Editing a nanobody against a DUF86 protein

The target is a DUF86 domain-containing protein from Anaerolineae. Its site is mostly helical, with nonpolar side chains such as I84 and I88 among polar ones such as T91 and Q95.

Target sequence: MRSEAQYLIDMVEAADAVARFLDGIERDAFLQDELRQSAVIQKIGVIGEAAGKISPELRGRYPDVSWSKIVGMRNLLVHGYFSIKETIVWTTATQSVPQLRTRISKILVQEFGIKL

Starting nanobody: QVKLQQSGGGLVQPGGSLRLSCAASESISGPYISGWYRQAPGNQRELVATINNGGDTSYADSVKGRFTISRDNAKNTVYLQMNNLEPGDTAVYYCNLIVIWFLKPLGEYWGQGTQVTVSS

A model of the two together, with the target as the first chain:
């Protein structure tokens, strides 16, 4: 059995992995690197899976977070936007994921007193 | 609600140039991708170019070297400069804006379309 705190931690750790995978990587290099793209997409999927496990009650306390879009991001990347998929992945990984990481870490402190 | 207003376009001879504009009704704080798409009669809408809030761009192979996407943040406007136009570029051009952030709001917004006709 996995706690809500652990699901939030999973989101933060996956976001940190994305940051590590992109450390020192330029956009043009990323767009040509299928292995790295696949690794980043996998971690975005982990974020979505963990977000889907968060209770409706906790999610309702933080309506500024778009929980349903986070859960659906992997499906969007796999099945939608084929022609701009790599650009969506790059923008999500370099801008959206770090913003989410910051917000989720604050939720961990507020709900569970956990600092990462 | 963000609204996208397109301008530019029209009839041009082969080898000519046009600049399309796509003005957003408000600035977007947070990650986004703006893009230009085109649709010729009987065809599916195809991607032409994208630009994100960080200034990263990409282009379809068919337009590389001829088209340039750019953004003017002060005017909340994205441009498509089209040079060396060919009859195959004839289409209705659409801009869009995809807001990509986890917090709020999320949306996909489309301009009304602008006809570009390259005479043969």
């Amino acid at each position: 059995m996995r706690s809500e705190a652990q699901y939030l931690i999973d989101m933060v750790e996956a976001a940190d992995a994305v940051a590590r995978f992109l450390d020192g990587i330029e956009r043009d290099a990323f767009l040509q690197d299928e292995l790295r793209q696949s690794a980043v997409i996998q971690k975005i999927g982990v974020i979505g899976e963990a977000a889907g496990k968060i209770s409706p009650e906790l999610r309702g306390r933080y309506p500024d977070v778009s929980w349903s879009k986070i859960v659906g991001m992997r499906n969007l990347l796999v099945h939608g936007y084929f022609s701009i998929k790599e650009t969506i992945v790059w923008t999500t990984a370099t801008q959206s994921v770090p913003q989410l990481r910051t917000r989720i870490s604050k939720i961990l402190v507020q709900e569970f007193g956990i600092k990462l | 609600q963000v609204k996208l207003q397109q301008s530019g376009g029209g009839l041009v001879q082969p080898g000519g140039s046009l600049r399309l504009s796509c003005a957003a009704s408000e600035s977007i704080s947070g990650p986004y991708i703006s893009g230009w798409y085109r649709q010729a009669p009987g065809n599916q809408r195809e991607l032409v170019a994208t630009i994100n809030n960080g200034g990263d761009t990409s282009y379809a192979d068919s337009v590389k070297g001829r088209f340039t996407i750019s953004r003017d943040n002060a005017k909340n406007t994205v441009y498509l400069q089209m040079n060396n136009l060919e009859p195959g570029d004839t289409a209705v051009y659409y801009c869009n804006l995809i807001v990509i952030w986890f917090l709020k709001p999320l949306g996909e917004y489309w301009g009304q379309g602008t006809q570009v006709t390259v005479s043969s």

Residues are numbered sequentially along each chain, not by an antibody scheme. All structures and binding outcomes here are computed, not measured. Edits are always to the binder, and each mutant is built on and compared with the reference, the best design so far.

1. Problem: G54 in CDR2 grazes target Q95, and V99 in CDR3 has no steady contact. What does G54→A/V99→R do? Solution: It is predicted to bind far better and becomes the reference. A54 still only grazes Q95, but binder R99 and K104 gain backbone hydrogen bonds with target K69 and D64. CDR3 may be better anchored, though neither edit is tested alone.

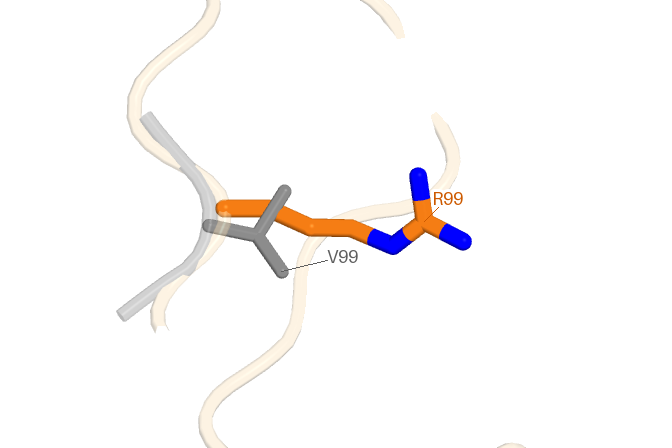
V99→R, with no target residue near enough to draw; close-ups show old side chains gray, new ones orange and target residues blue. In every panel, a dashed line is a polar contact in that particular model; the discussion ignores those that don't recur across predictions.

2. Problem: In CDR1, P31 rests on target Q95, S96 and Q99, while S34 has no steady contact. How does P31→I/S34→N fare? Solution: The pair is predicted to be strongly deleterious. No reliable pose emerges, so contacts cannot explain why.

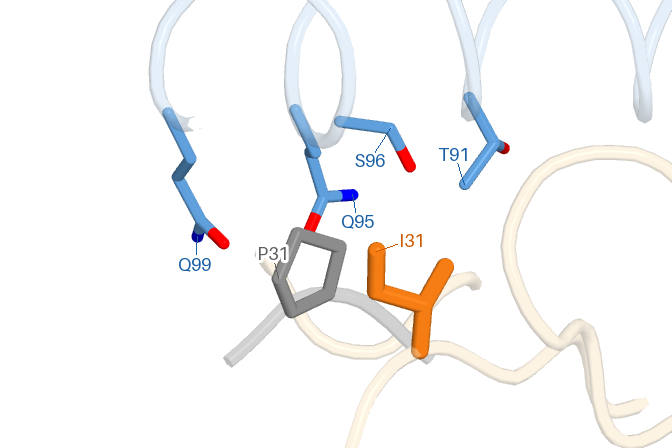
P31→I with target T91, Q95, S96 and Q99.

3. Problem: Binder Y32 skims target T91, F102 nestles among target K69, I70, M73, T92, S96, V97 and L100, and L103 meets target V65 and R103. What follows Y32→F/F102→L/L103→F? Solution: A much weaker binder is expected. L102 loses target K69, T92 and V97, and F103 keeps only V65. Looser CDR3 packing may be responsible.

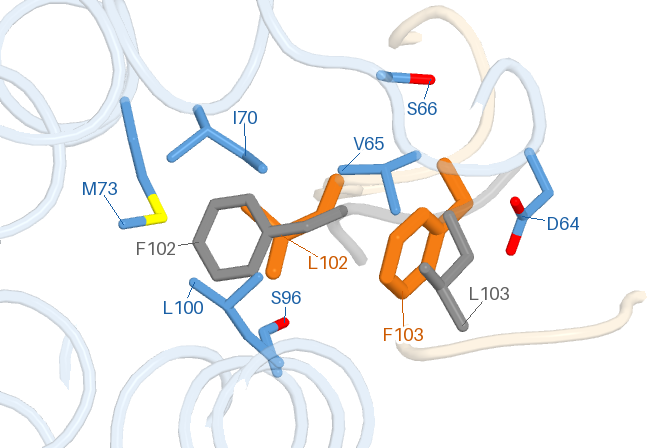
F102→L/L103→F with target V65, S66, I70, M73 and L100.

4. Problem: In CDR2, N52 and D56 hydrogen-bond to target T91 and W90, while F102 occupies its nonpolar patch. What about N52→S/D56→P/F102→M? Solution: It is predicted to bind worse. Both hydrogen bonds vanish, and M102 leaves target I70 and M73. Serine may be too short, and proline has no polar side chain.

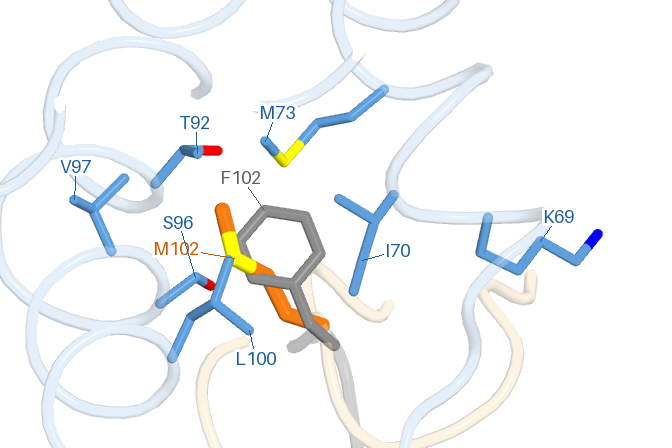
F102→M with target I70, M73, S96, V97 and L100.

5. Problem: Binder G30 brushes target Q99, T50 brushes target I84 and T87, and L103 lies against target V65 and R103. What comes of G30→R/T50→I/L103→F? Solution: The set is predicted to be very damaging, and its placement is uncertain. Every edit adds bulk, so crowding is possible.

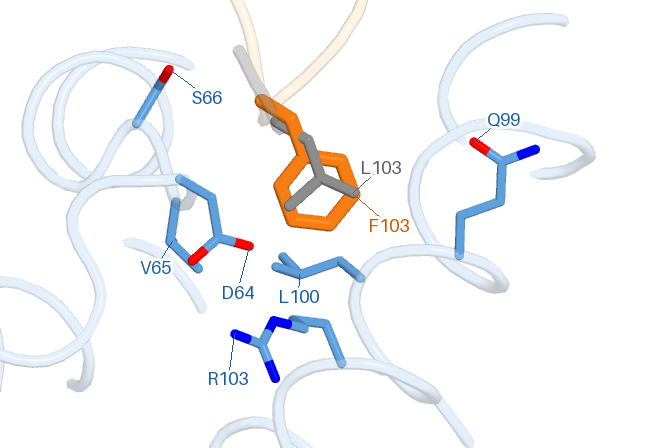
L103→F with target V65, S66 and R103.

6. Problem: Binder P31 sits by target Q95, N53 hydrogen-bonds to that glutamine, and I100 touches target T91 with a backbone bond to S96. How does P31→I/N53→S/I100→V compare? Solution: Binding is predicted to be far worse, with no dependable pose. Shortening N53 could cost its bond, but the cause is unresolved.

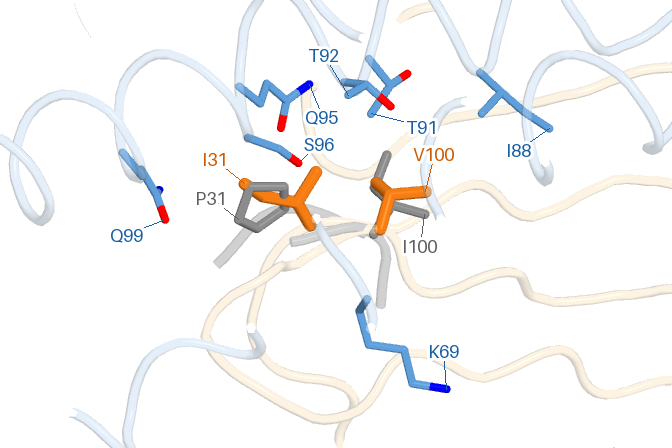
P31→I/I100→V with target T91, Q95, S96 and Q99.

7. Problem: Binder T50 lightly meets target I84 and T87, and F102 packs against target I70, M73, V97 and L100. What does T50→A/F102→G do? Solution: This mutant is expected to be a far weaker binder, and the model cannot place it confidently. Glycine probably leaves the nonpolar patch uncovered.

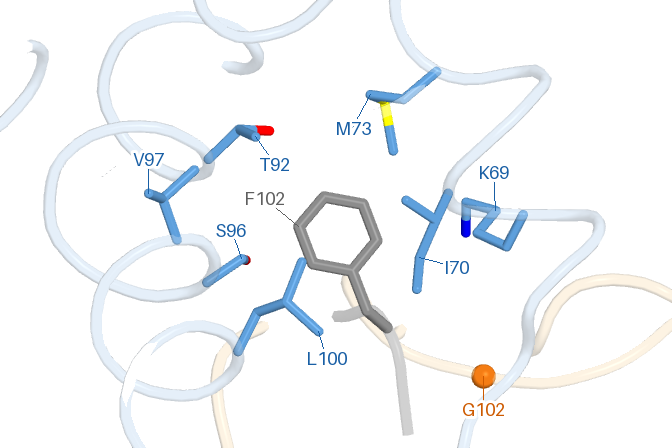
F102→G overlaid on the reference pose, with target I70, M73, V97 and L100.

8. Problem: The backbone of binder T57 bonds to target R27, and I98 leans on target Y81. What follows T57→D/I98→F? Solution: The pair is predicted to be deleterious. F98 additionally reaches target I88, but D57 loses the bond and forms no salt bridge. A nearby opposite charge does not guarantee pairing.

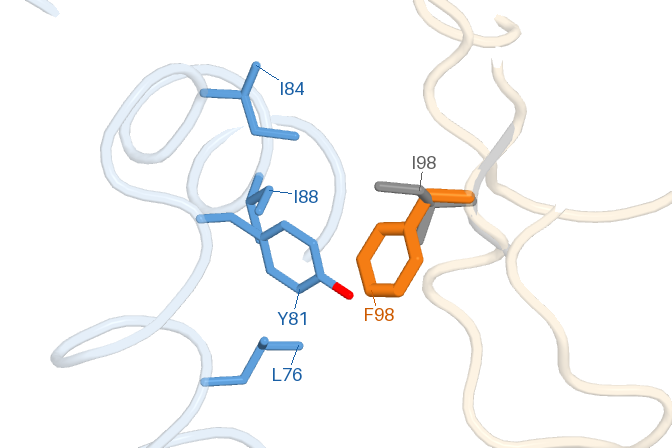
I98→F with target L76, Y81, I84 and I88.

9. Problem: Binder P31 contacts target Q95, S96 and Q99, I100 contacts target T91 and S96, and P105 has no steady partner. What about P31→I/I100→V/P105→V? Solution: It is predicted to bind better and becomes the reference. The pose shifts: I31 keeps Q95 and S96, V100 only grazes the target, and V105 reaches target Y81. Binder R99 and F102 lose their backbone bonds to target K69 and S66. Mutant 6 shares the first two edits, so keeping N53, replacing P105, or both, seems to matter.

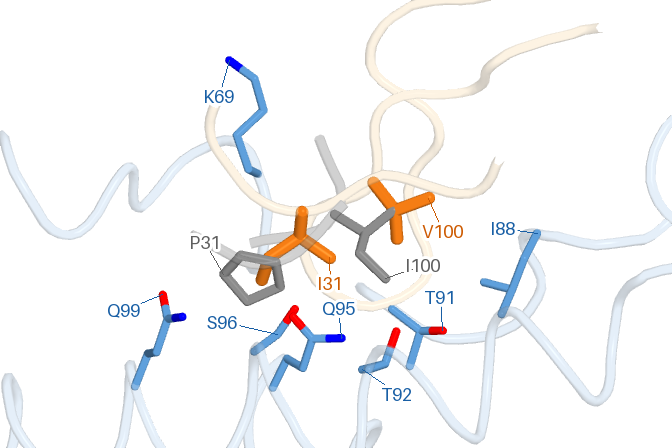
P31→I/I100→V with target I88, T91, T92, Q95 and S96.

10. Problem: Binder S58 skims target L31 and T87, and V105 rests on target Y81. How does S58→N/V105→S fare? Solution: A weaker binder is expected. N58 packs against target L31, but S105 loses Y81, and binder I98 loses target I88. A small polar group probably suits the aromatic ring poorly.

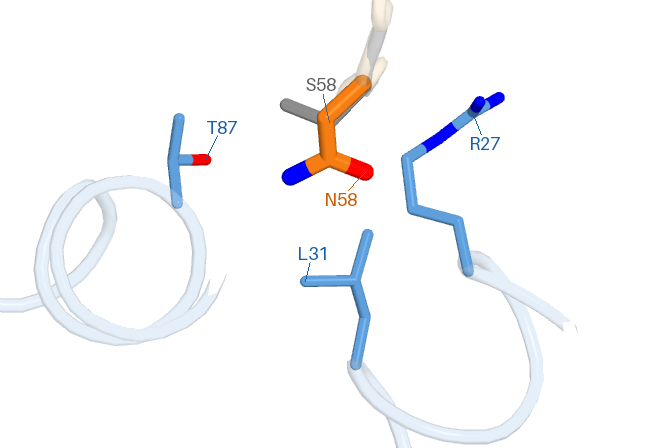
S58→N with target R27, L31 and T87.

11. Problem: Binder F102 now also reaches target I44 and I47, and E108 hydrogen-bonds to target Y81. What does F102→M/E108→M do? Solution: The pair is predicted to be neutral, and the reference stays. M102 retains target I47, I70, V97 and L100, while M108 touches Y81 without the bond. Neither the ring nor the acid appears essential here.

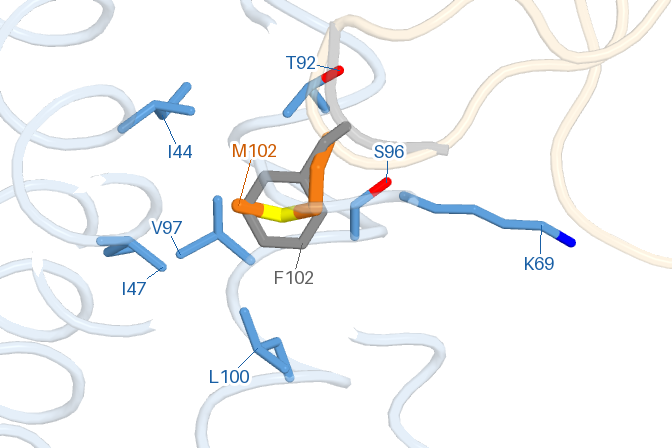
F102→M with target I44, I47, V97 and L100.

12. Problem: Binder I31 lies on target Q95 and S96, and K104 on target K69. What comes of I31→L/K104→P? Solution: It is predicted to be severely damaging, leaving no trustworthy pose. Proline may distort CDR3, though leucine could also fit poorly.

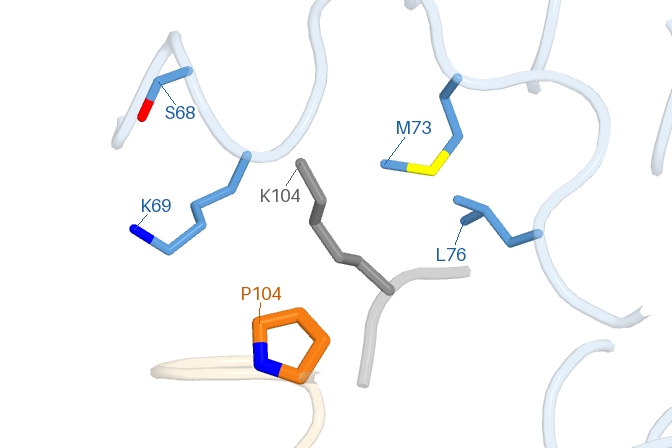
K104→P overlaid on the reference pose, with target S68, K69, M73 and L76.

13. Problem: Binder A54 grazes target Q95, while I98 and V105 pack against target I88 and Y81, respectively. What about A54→S/I98→V/V105→A? Solution: Much worse binding is predicted. S54 gains a hydrogen bond to Q95, and both smaller side chains touch Y81, but V98 misses I88. Lost nonpolar bulk may outweigh the new bond.

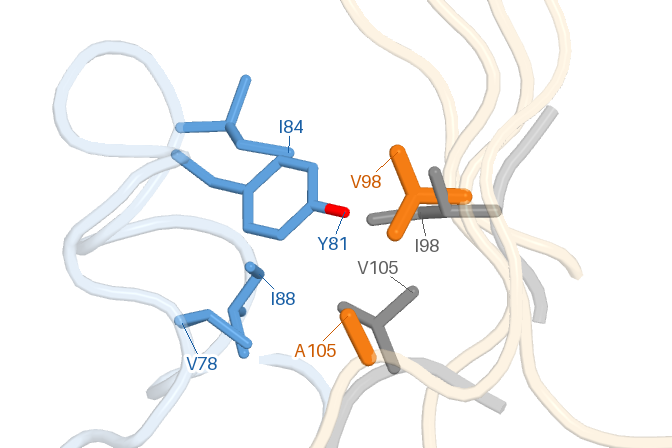
I98→V/V105→A with target V78, Y81, I84 and I88.

14. Problem: Binder I33 covers target T87, I88 and T91, and T50 meets target I84. How does I33→E/T50→N compare? Solution: It is predicted to bind worse. E33 gains a salt bridge to target R27 and a bond to T91 but leaves I88, while N50 and framework L47 lose I84. These isoleucines likely prefer less polar partners.

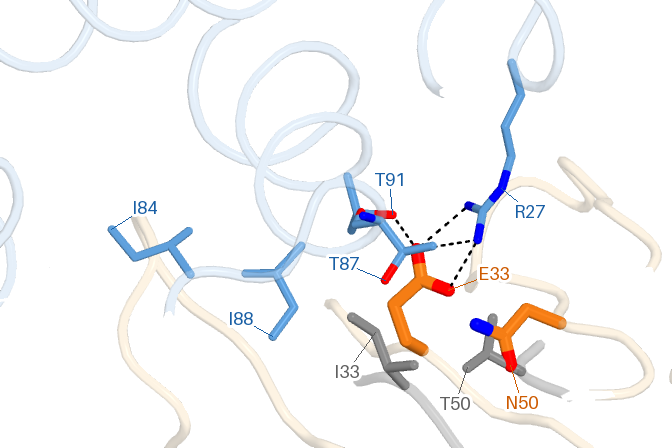
I33→E/T50→N with target R27, I84, T87, I88 and T91.

15. Problem: Binder I31 packs against target Q95 and S96, and V105 against target Y81. What follows I31→P/V105→I? Solution: The pair is predicted to be highly deleterious. I105 keeps Y81, but P31 only skims its neighbors, and binder I98 loses target I88. The original proline may no longer suit the shifted pose.

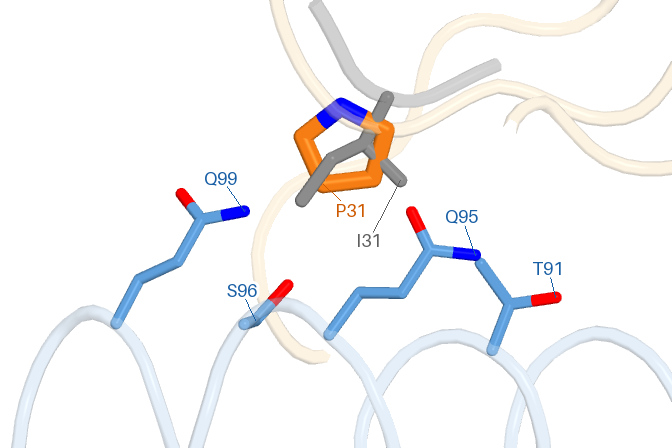
I31→P with target T91, Q95, S96 and Q99.

16. Problem: Binder D56 touches target R27 and bonds to W90, V100 grazes target I88 and T92, and L106 meets target K69. What does D56→N/V100→I/L106→A do? Solution: This mutant is expected to be a weaker binder. I100 packs more closely, but N56 loses W90 and A106 scarcely reaches K69. Aspartate is probably the better acceptor for the tryptophan NH.

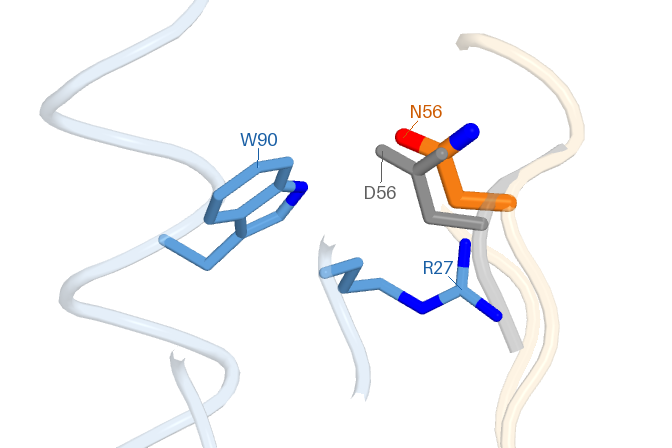
D56→N with target R27 and W90.

17. Problem: Binder S34 has no steady contact, and F102 spans target I44, I47, I70, M73, V97 and L100. What about S34→N/F102→L? Solution: The pair is predicted to be beneficial and becomes the reference. N34 has no steady contact either. L102 keeps I70, V97 and L100, while binder L103 gains target I41 and a backbone bond to T92. The smaller leucine may let its neighbor settle in. Both edits appeared in unfavorable mutants earlier, so context seems important.

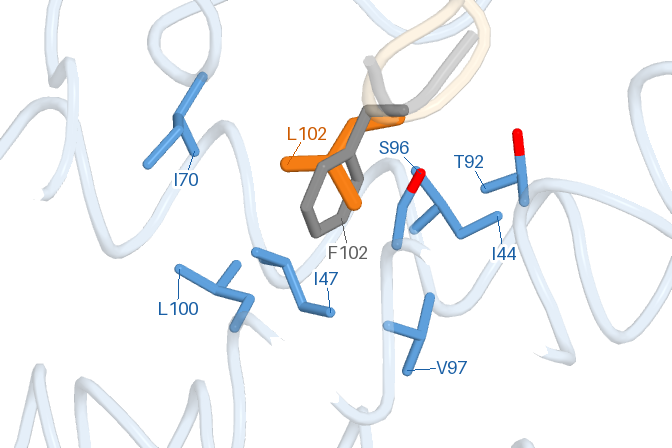
F102→L with target I44, I47, I70, V97 and L100.

18. Problem: Binder I31 contacts target Q95 and S96, I33 covers target T87, I88 and T91, and S58 hydrogen-bonds to T87. How does I31→L/I33→N/S58→T fare? Solution: It is predicted to bind far worse, with no convincing pose. A polar residue 33 may again be unsuitable, but the edits cannot be separated.

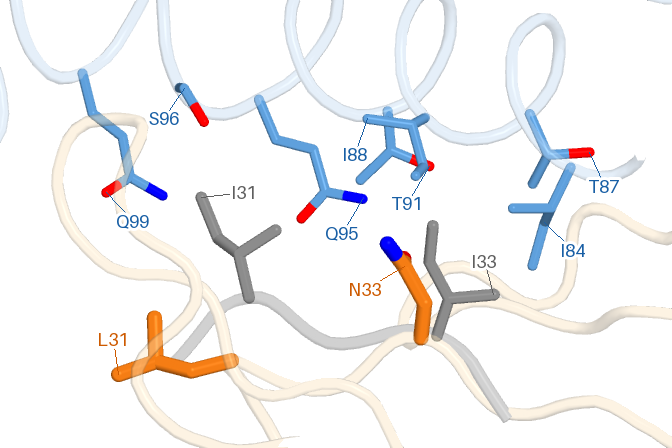
I31→L/I33→N overlaid on the reference pose, with target T87, I88, T91, Q95 and S96.

The best design is mutant 17, carrying P31→I/S34→N/G54→A/V99→R/I100→V/F102→L/P105→V. It has a confidently modelled interface and is predicted to bind far better than the start.

Final nanobody: QVKLQQSGGGLVQPGGSLRLSCAASESISGIYINGWYRQAPGNQRELVATINNAGDTSYADSVKGRFTISRDNAKNTVYLQMNNLEPGDTAVYYCNLIRVWLLKVLGEYWGQGTQVTVSS

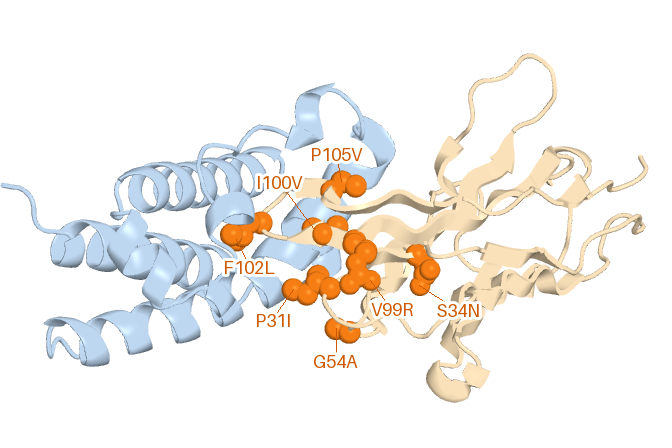
The final complex, with the target pale blue, the binder pale orange and side chains that differ from the start as orange spheres.

For this target, the predictions favor a nonpolar CDR3. Binder L102 covers target I70, V97 and L100, where phenylalanine or methionine also fits the later pose. Binder L103 lies among target I41, I44, L77, I88 and V89. Binder I98 and V105 supply branched side chains for target I88 and Y81, and CDR1 adds I33 against target I88 and I31 against target Q95 and S96.

In CDR2, the predictions favor keeping polar partners: N52 for target T91, N53 for Q95, S58 for T87, and D56 for both R27 and W90.

They disfavor trading nonpolar packing for extra polar bonds, putting polar residues at binder 33 or 105, and placing glycine at 102, phenylalanine at 103 or proline at 104. Every mutant combines edits, so these preferences remain inferences that may depend on the pose.